Scientist: The target is a response regulator from Betaproteobacteria, with this sequence: MEWPRSPTEAARQRPIRVLLVEDSPLIRKHLVALLEDSEGINVSDEVDTEAAAIAALDSNSFDAAVVDLQLREGSGFGVLQHLKRHYPDVLAVVLTNSNTPAMRARSLALGAHHFLDKSSEFDRVAELLEALR

The starting minibinder is: SEAERYRAFLEQNREELVFFIEMAKFFKARREALGGGATPNLLRIYAAALKDIPALKREIRKHKVMLRRAQ

Backbone model:
């Protein structure tokens, strides 16, 4: 593994732009802080409903979306369907407490690239996003 | 109903509490692995999680009392 050349050269890469779709403002705050601890990740939009997520996807460019299945209004399934249909190059990471086998199977069928349990696997999200670099 | 409202608050608070306890454990382990080389941002995230845990526990106790009274 080669040693990084300098912090200035690492900082020149364009950050990974992330849409965060999560209905708890408190969890959102901490997920943003966790993800942006990596200098290469920018949570550029945060939304708490299906409709707001779709509006953000249609208005801005993202490299990845981190999506909770349970939302204040609508569901993450609708967001996944929109991603698969219109933005197939956006990495879709489900991060949810709704982690039954049925929810996993449905998410993957709708195009989720990864399915993570929110309470036990939140720490894997940054790793998956950094792999996009 | 009032009771249904407090049950919903408790469910959300409990999910949030589990998340922050796990997050605090994660940041504690990462800080220990860095041997005191933790970044200011890592320390800020850890401190915020530690502050939110007792606040959530207080909210849970409050909502349990309110649920009991509404039933």
């Amino acid at each position: 593994m080669e040693w990084p050349r300098s912090p200035t050269e690492a900082a020149r890469q364009r950050p990974i732009r992330v849409l965060l779709v999560e209905d708890s403002p408190l969890i959102r705050k901490h997920l943003v802080a966790l993800l942006e601890d990596s200098e290469g990740i920018n949570v550029s939009d945060e939304v708490d409903t299906e409709a707001a997520a779709i509006a953000a996807l249609d208005s801005n460019s993202f490299d990845a979306a981190v999506v909770d299945l349970q939302l204040r209004e609508g569901s993450g399934f609708g967001v996944l369907q929109h991603l698969k249909r219109h933005y197939p190059d956006v990495l879709a990471v489900v991060l949810t407490n709704s982690n039954t086998p049925a929810m996993r199977a449905r998410s993957l069928a709708l195009g989720a690239h990864h399915f993570l349990d929110k309470s036990s696997e939140f720490d894997r999200v940054a790793e998956l996003l950094e792999a996009l670099r | 109903s009032e009771a249904e409202r407090y049950r919903a608050f408790l469910e959300q608070n409990r999910e949030e509490l589990v998340f922050f306890i796990e997050m605090a454990k994660f940041f504690k382990a990462r800080r220990e692995a860095l041997g005191g080389g933790a970044t200011p941002n890592l320390l800020r995230i850890y401190a915020a999680a530690l502050k939110d845990i007792p606040a959530l526990k207080r909210e849970i106790r409050k909502h349990k009392v309110m649920l009991r009274r509404a039933q």

Colleague: All structures and effects on binding here are a model's predictions, plausible but unmeasured.

Scientist: The first step swaps binder valine 18 to leucine. Does it gain or lose affinity?

Colleague: Neither; predicted affinity is conserved. Val18, on helix 1, only grazes the target's loop residue Ser119. Leucine rests against it more fully, to no evident benefit. The starting design remains our template, the best so far.

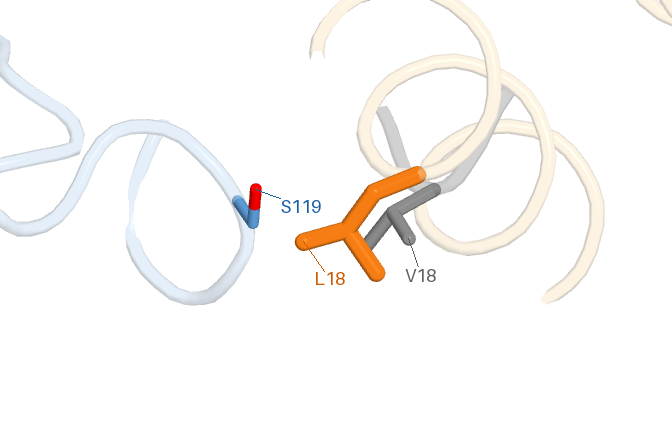
Binder valine 18 to leucine beside target Ser119, with the old side chain gray, the new one orange and the target blue. Throughout, dashed lines are the polar contacts of just the one model drawn; the text goes by what most predictions agree on, which may be fewer bonds.

Scientist: What is the effect of glutamate 11 to lysine in the binder?

Colleague: Positive, as modelled. Glu11, on helix 1, has no lasting contact with the target, whereas the long lysine donates a hydrogen bond to target Gln70, in a loop. That bond may explain the gain, and binder Glu22 also settles against target Ser119. Lys11 joins the template.

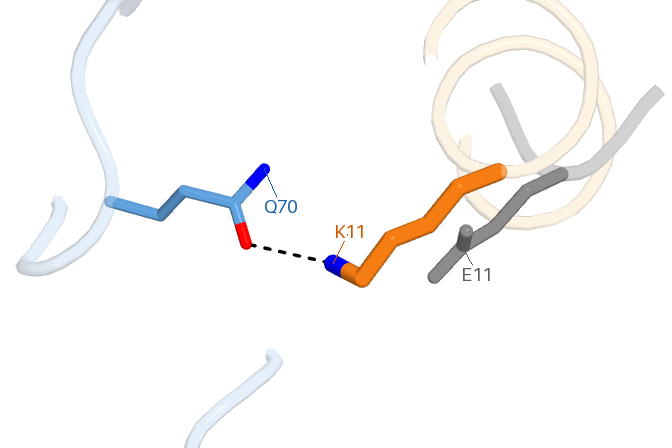
Binder glutamate 11 to lysine, with target Gln70.

Scientist: Should binder glutamate 22 to asparagine count as a gain-of-binding swap?

Colleague: No, it is predicted to be neutral. Glutamate lies against target Ser119, while asparagine hydrogen-bonds to that residue's backbone. The trade seems even, and Glu22 stays.

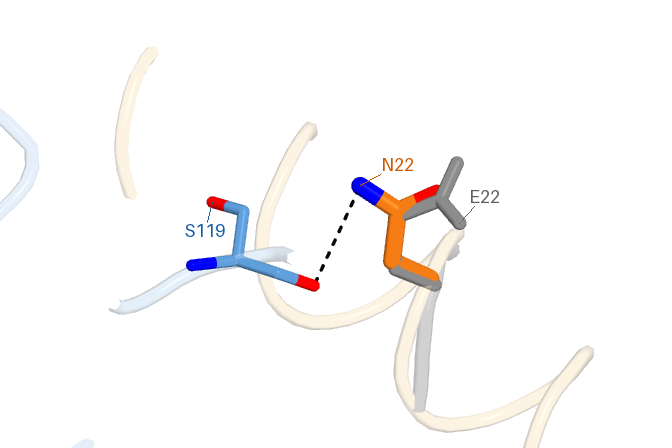
Binder glutamate 22 to asparagine, with target Ser119.

Scientist: Weaker or stronger: the binder with leucine 56 to threonine?

Colleague: Stronger, by prediction. Leu56, on helix 2, leans on target Leu26, and the smaller threonine makes no consistent target contact. Meanwhile, binder Phe19 picks up target His30. Less bulk might let the binder seat better, though the contacts don't establish why. The template takes Thr56.

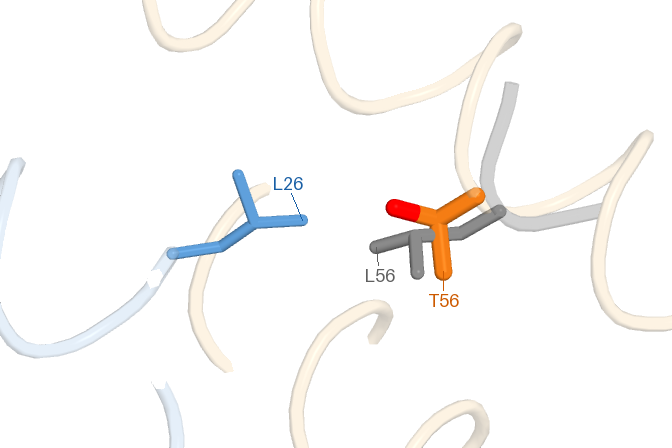
Binder leucine 56 to threonine, with target Leu26.

Scientist: Would binder phenylalanine 19 to tyrosine be worth keeping?

Colleague: No, predicted binding declines steeply. Phe19 reaches from helix 1 in among target Ile27, His30, Leu31, Lys118 and Phe122. With tyrosine, the binder cannot be placed reliably, so there are no new contacts to read. Presumably this largely hydrophobic pocket has neither room nor a partner for the added hydroxyl. Phe19 stays.

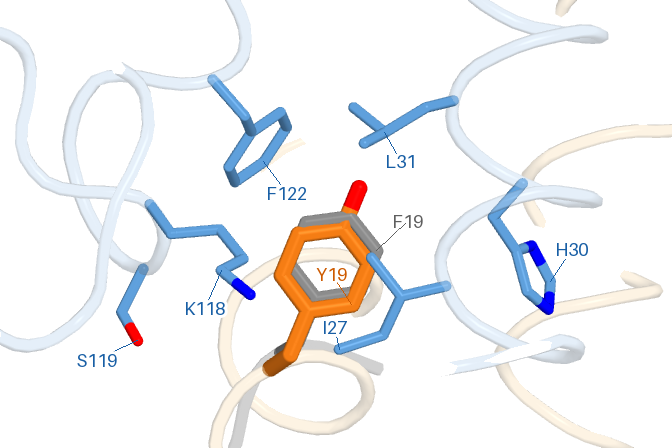
Binder phenylalanine 19 to tyrosine, with target Ile27, His30, Leu31, Lys118 and Phe122.

Scientist: Before I order the binder with phenylalanine 20 to leucine, does that swap hurt binding?

Colleague: No, it is expected to help greatly. Phe20, on helix 1, meets Leu26, Ile27 and His30 on a target helix. Leucine keeps Leu26 and His30, and its smaller hydrophobic side chain may let the surfaces fit together better. Consistent with that, binder Glu16 now touches target Leu26, and binder Asp52 forms a salt bridge with target Lys29. Leu20 goes into the template.

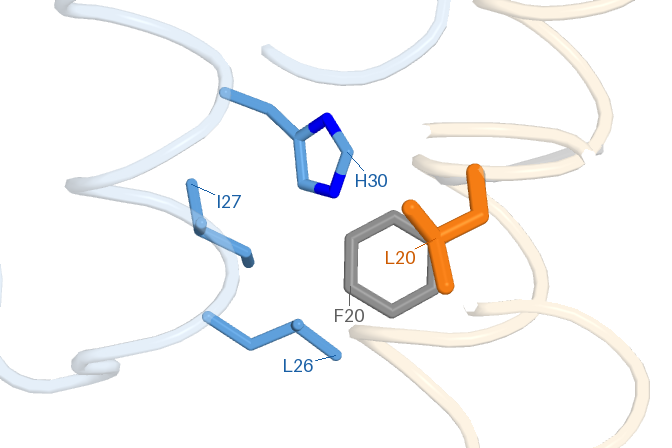
Binder phenylalanine 20 to leucine, with target Leu26, Ile27 and His30.

Scientist: Does the binder gain or lose affinity with phenylalanine 26 to lysine?

Colleague: Neither; computed affinity holds. Both side chains reach from helix 1 to target Phe122 and Asp123. Lysine adds a salt bridge to Asp123 and a hydrogen bond to the backbone of target Ser120, while binder Ile45 loses target Ala33. The new polar bonds may only repay the cost of stripping water from a charge. The template keeps Phe26.

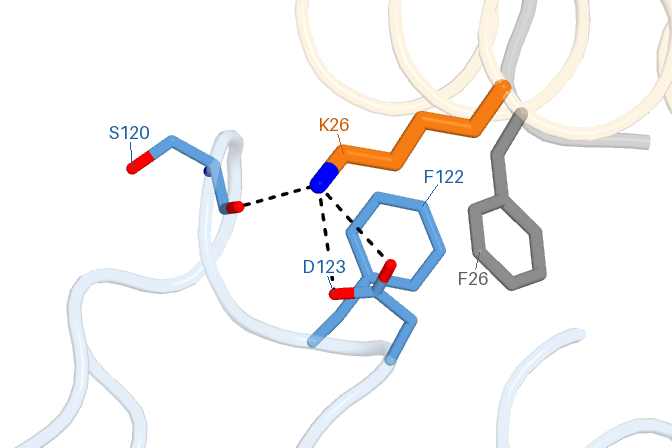
Binder phenylalanine 26 to lysine, with target Ser120, Phe122 and Asp123.

Scientist: This step takes binder glutamate 16 to methionine. Its effect?

Colleague: Negative, and strongly so in the prediction. Glu16, on helix 1, hydrogen-bonds to the target's loop residue Ser24 and lies against target Leu26 and Ile27. Methionine keeps those hydrophobic neighbours but loses Ser24, which suggests that the bond between carboxylate and serine matters. Glu16 stays.

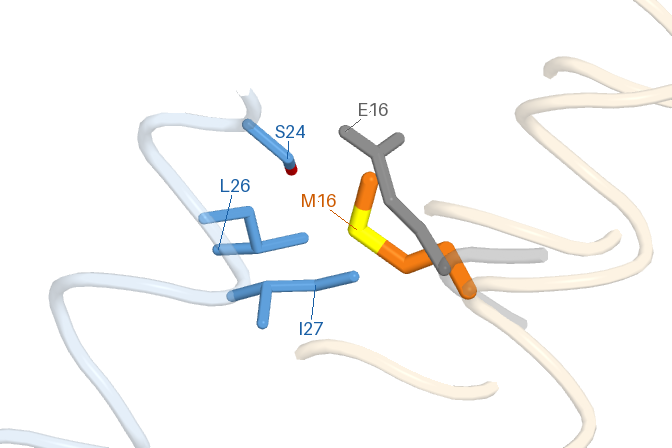
Binder glutamate 16 to methionine, with target Ser24, Leu26 and Ile27.

Scientist: Is binder leucine 20 to valine a gain-of-binding swap?

Colleague: No, modelled binding is about the same. The shorter valine holds target Leu26 but no longer reaches His30, while binder Met23 gains target Leu34, perhaps compensating. The template keeps Leu20.

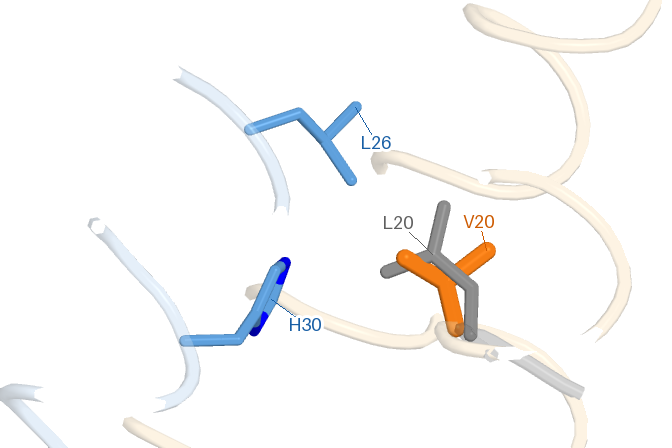
Binder leucine 20 to valine, with target Leu26 and His30.

Scientist: Is the binder weaker or stronger with valine 65 to alanine?

Colleague: Neither, the model suggests. At this helix 2 position, valine and alanine both lack a stable target contact, so trimming the side chain probably costs the interface nothing. Val65 stays.

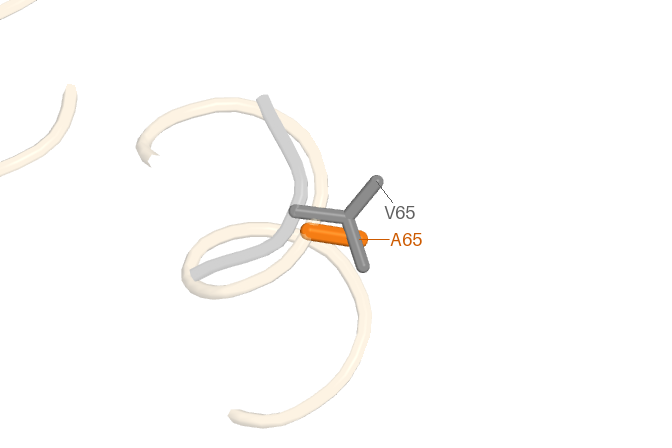
Binder valine 65 to alanine, with no target residue near enough to draw.

Scientist: Would binder valine 18 to glutamine be worth adopting?

Colleague: Not especially; predicted binding barely changes. Glutamine is longer and polar, yet it only brushes target Ser119, as valine does. Taken with the leucine swap, that suggests a tolerant position at the rim of the interface. Val18 stays.

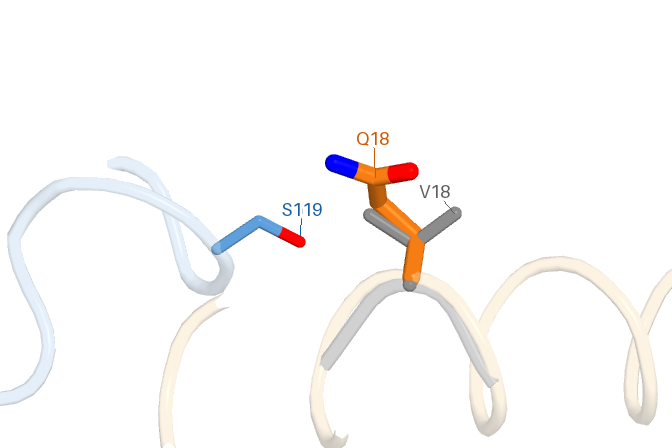
Binder valine 18 to glutamine, with target Ser119.

Scientist: Before binder leucine 20 to tyrosine goes on the order sheet, does it hurt binding?

Colleague: Yes, predicted binding suffers badly. Tyrosine still meets target Leu26 and His30, but elsewhere binder Glu16, Phe19 and Ile45 lose their contacts with target Leu26, His30 and Asp37, respectively. A hydrogen bond does appear between binder Thr39 and target Asp37. Since leucine and valine both fare better than phenylalanine or tyrosine, an aromatic ring is probably too bulky here. Leu20 stays.

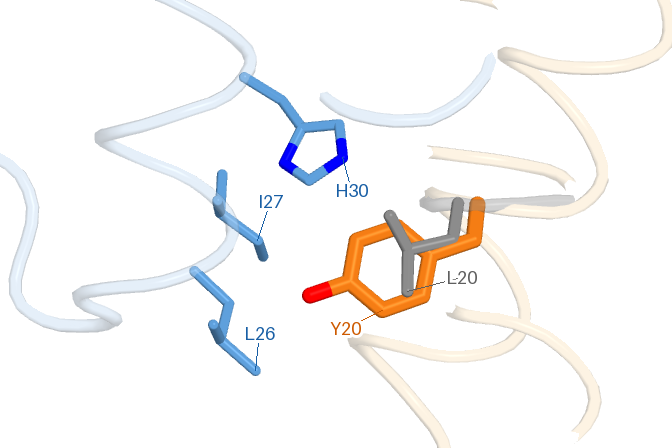
Binder leucine 20 to tyrosine, with target Leu26, Ile27 and His30.

Scientist: Does swapping binder phenylalanine 26 to leucine gain or lose affinity against the template?

Colleague: Neither; affinity is expected to be conserved. Leucine covers target Phe122 and Asp123 as the ring does, and binder Glu22 now also touches Phe122. With lysine tolerated too, a stretch of hydrocarbon seems to be enough. The template is unchanged.

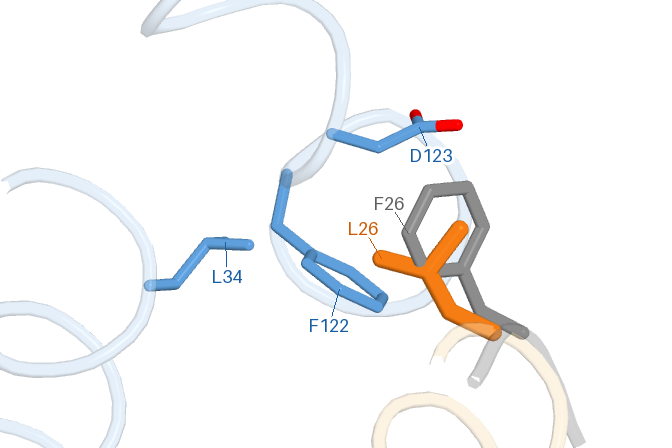
Binder phenylalanine 26 to leucine, with target Leu34, Phe122 and Asp123.

Scientist: What is your verdict on binder phenylalanine 19 to tryptophan?

Colleague: Negative, by a wide predicted margin. Tryptophan retains target Ile27, His30, Leu31 and Lys118, and even hydrogen-bonds to the Lys118 backbone, but it loses target Phe122. The larger ring probably cannot sit as phenylalanine does. As with tyrosine, added size and polarity seem a poor match for this pocket, and Phe19 stays.

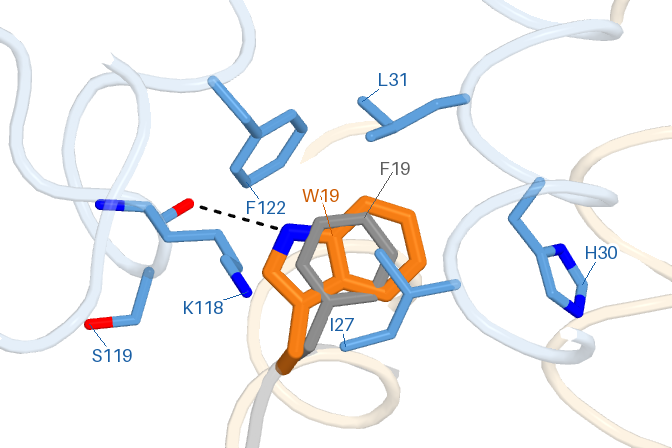
Binder phenylalanine 19 to tryptophan, with target Ile27, His30, Leu31, Lys118 and Phe122.

Scientist: Should I consider binder glutamate 16 to lysine a gain-of-binding swap?

Colleague: No, computed binding falls sharply. Of the glutamate's target partners, lysine keeps only Ile27, giving up Leu26 and the hydrogen bond to Ser24. Binder Lys11 also loses its bond to target Gln70. Methionine and lysine both forfeit Ser24, making that the likeliest shared cause. The template keeps Glu16.

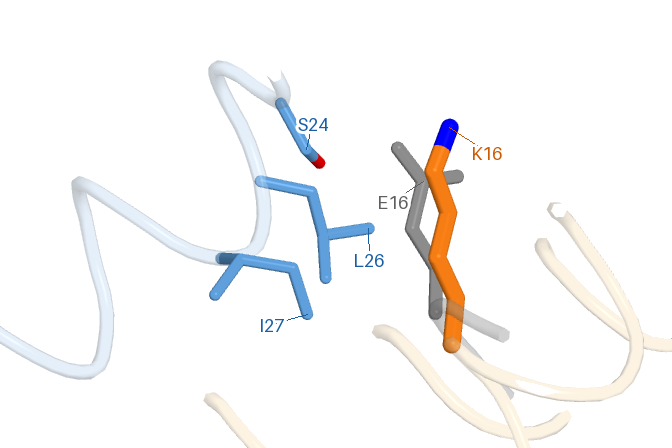
Binder glutamate 16 to lysine, with target Ser24, Leu26 and Ile27.

Scientist: Weaker or stronger: the binder with isoleucine 45 to methionine?

Colleague: Stronger, in the model. Ile45, on helix 2, sits against Ala33 and Asp37 on the target helix. Methionine keeps both and extends to target Leu34, which binder Met23 now touches too. The longer, flexible side chain probably covers this hydrophobic spot more fully. Met45 enters the template.

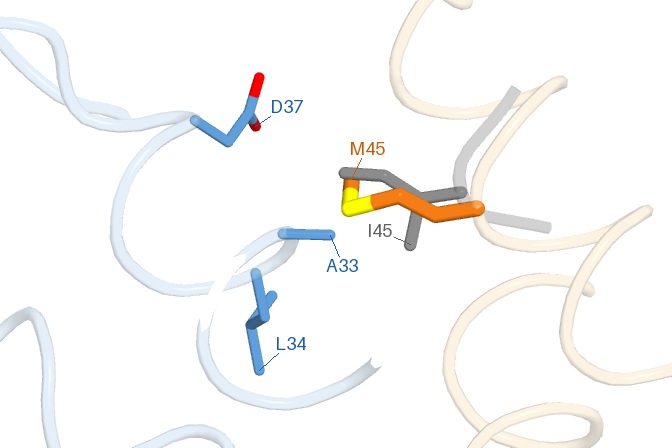
Binder isoleucine 45 to methionine, with target Ala33, Leu34 and Asp37.

Scientist: This step swaps binder glutamine 12 to arginine. Is it worth keeping?

Colleague: Not especially; expected binding hardly moves. Gln12, on helix 1, skims the target loop at Asp23 and Ser24. Arginine forms a hydrogen bond to the Asp23 backbone, but fixing such a flexible side chain in place may cancel the benefit. Gln12 stays.

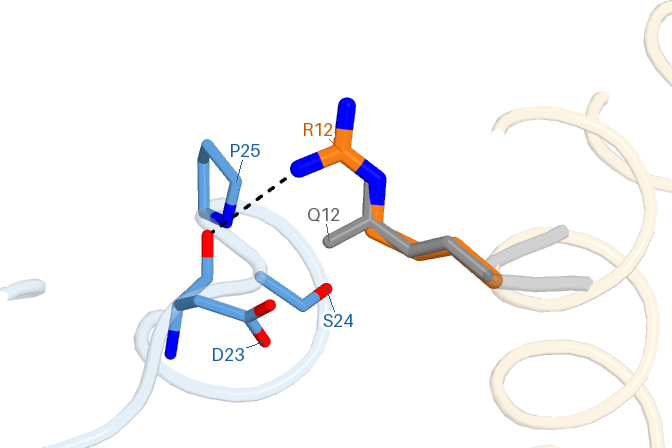
Binder glutamine 12 to arginine, with target Asp23, Ser24 and Pro25.

Scientist: Which design ranks best overall?

Colleague: The one combining glutamate 11 to lysine, leucine 56 to threonine, phenylalanine 20 to leucine and isoleucine 45 to methionine. It is predicted to bind far better than the start, with a confidently modelled interface. Its sequence is: SEAERYRAFLKQNREELVFLIEMAKFFKARREALGGGATPNLLRMYAAALKDIPATKREIRKHKVMLRRAQ

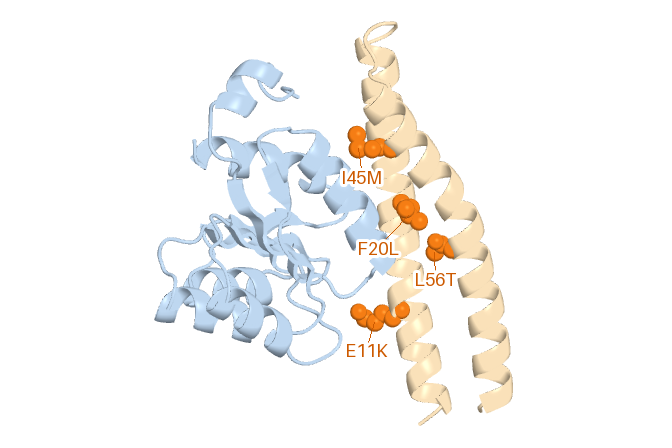
The whole final complex, with the target pale blue, the binder pale orange and the side chains that differ from the start as orange spheres.

Scientist: So what does this target want from a binder?

Colleague: The predictions favor a closely fitted hydrophobic centre with polar bonds around it. On binder helix 1, that means phenylalanine at 19, in the pocket lined by target Ile27, Leu31 and Phe122, and glutamate at 16, bonding to target Ser24. Position 20 does best with a modest aliphatic side chain, leucine or valine, against target Leu26, and position 11 benefits from a lysine that reaches target Gln70.

On binder helix 2, they favor methionine at 45, reaching target Leu34, and threonine over leucine at 56. In the best design, binder Met23 and Phe27 also touch target Leu34, binder Asn41 bonds to target Asp37, and binder Asp52 pairs with target Lys29 and His30, though no swap tests their importance.

Binder positions 12, 18, 22, 26 and 65 tolerate the swaps tried, and an extra hydrogen bond is no guarantee of better predicted binding. What the predictions warn against is an aromatic ring at 20, a larger or more polar ring at 19, and a replacement at 16 that gives up the bond to target Ser24.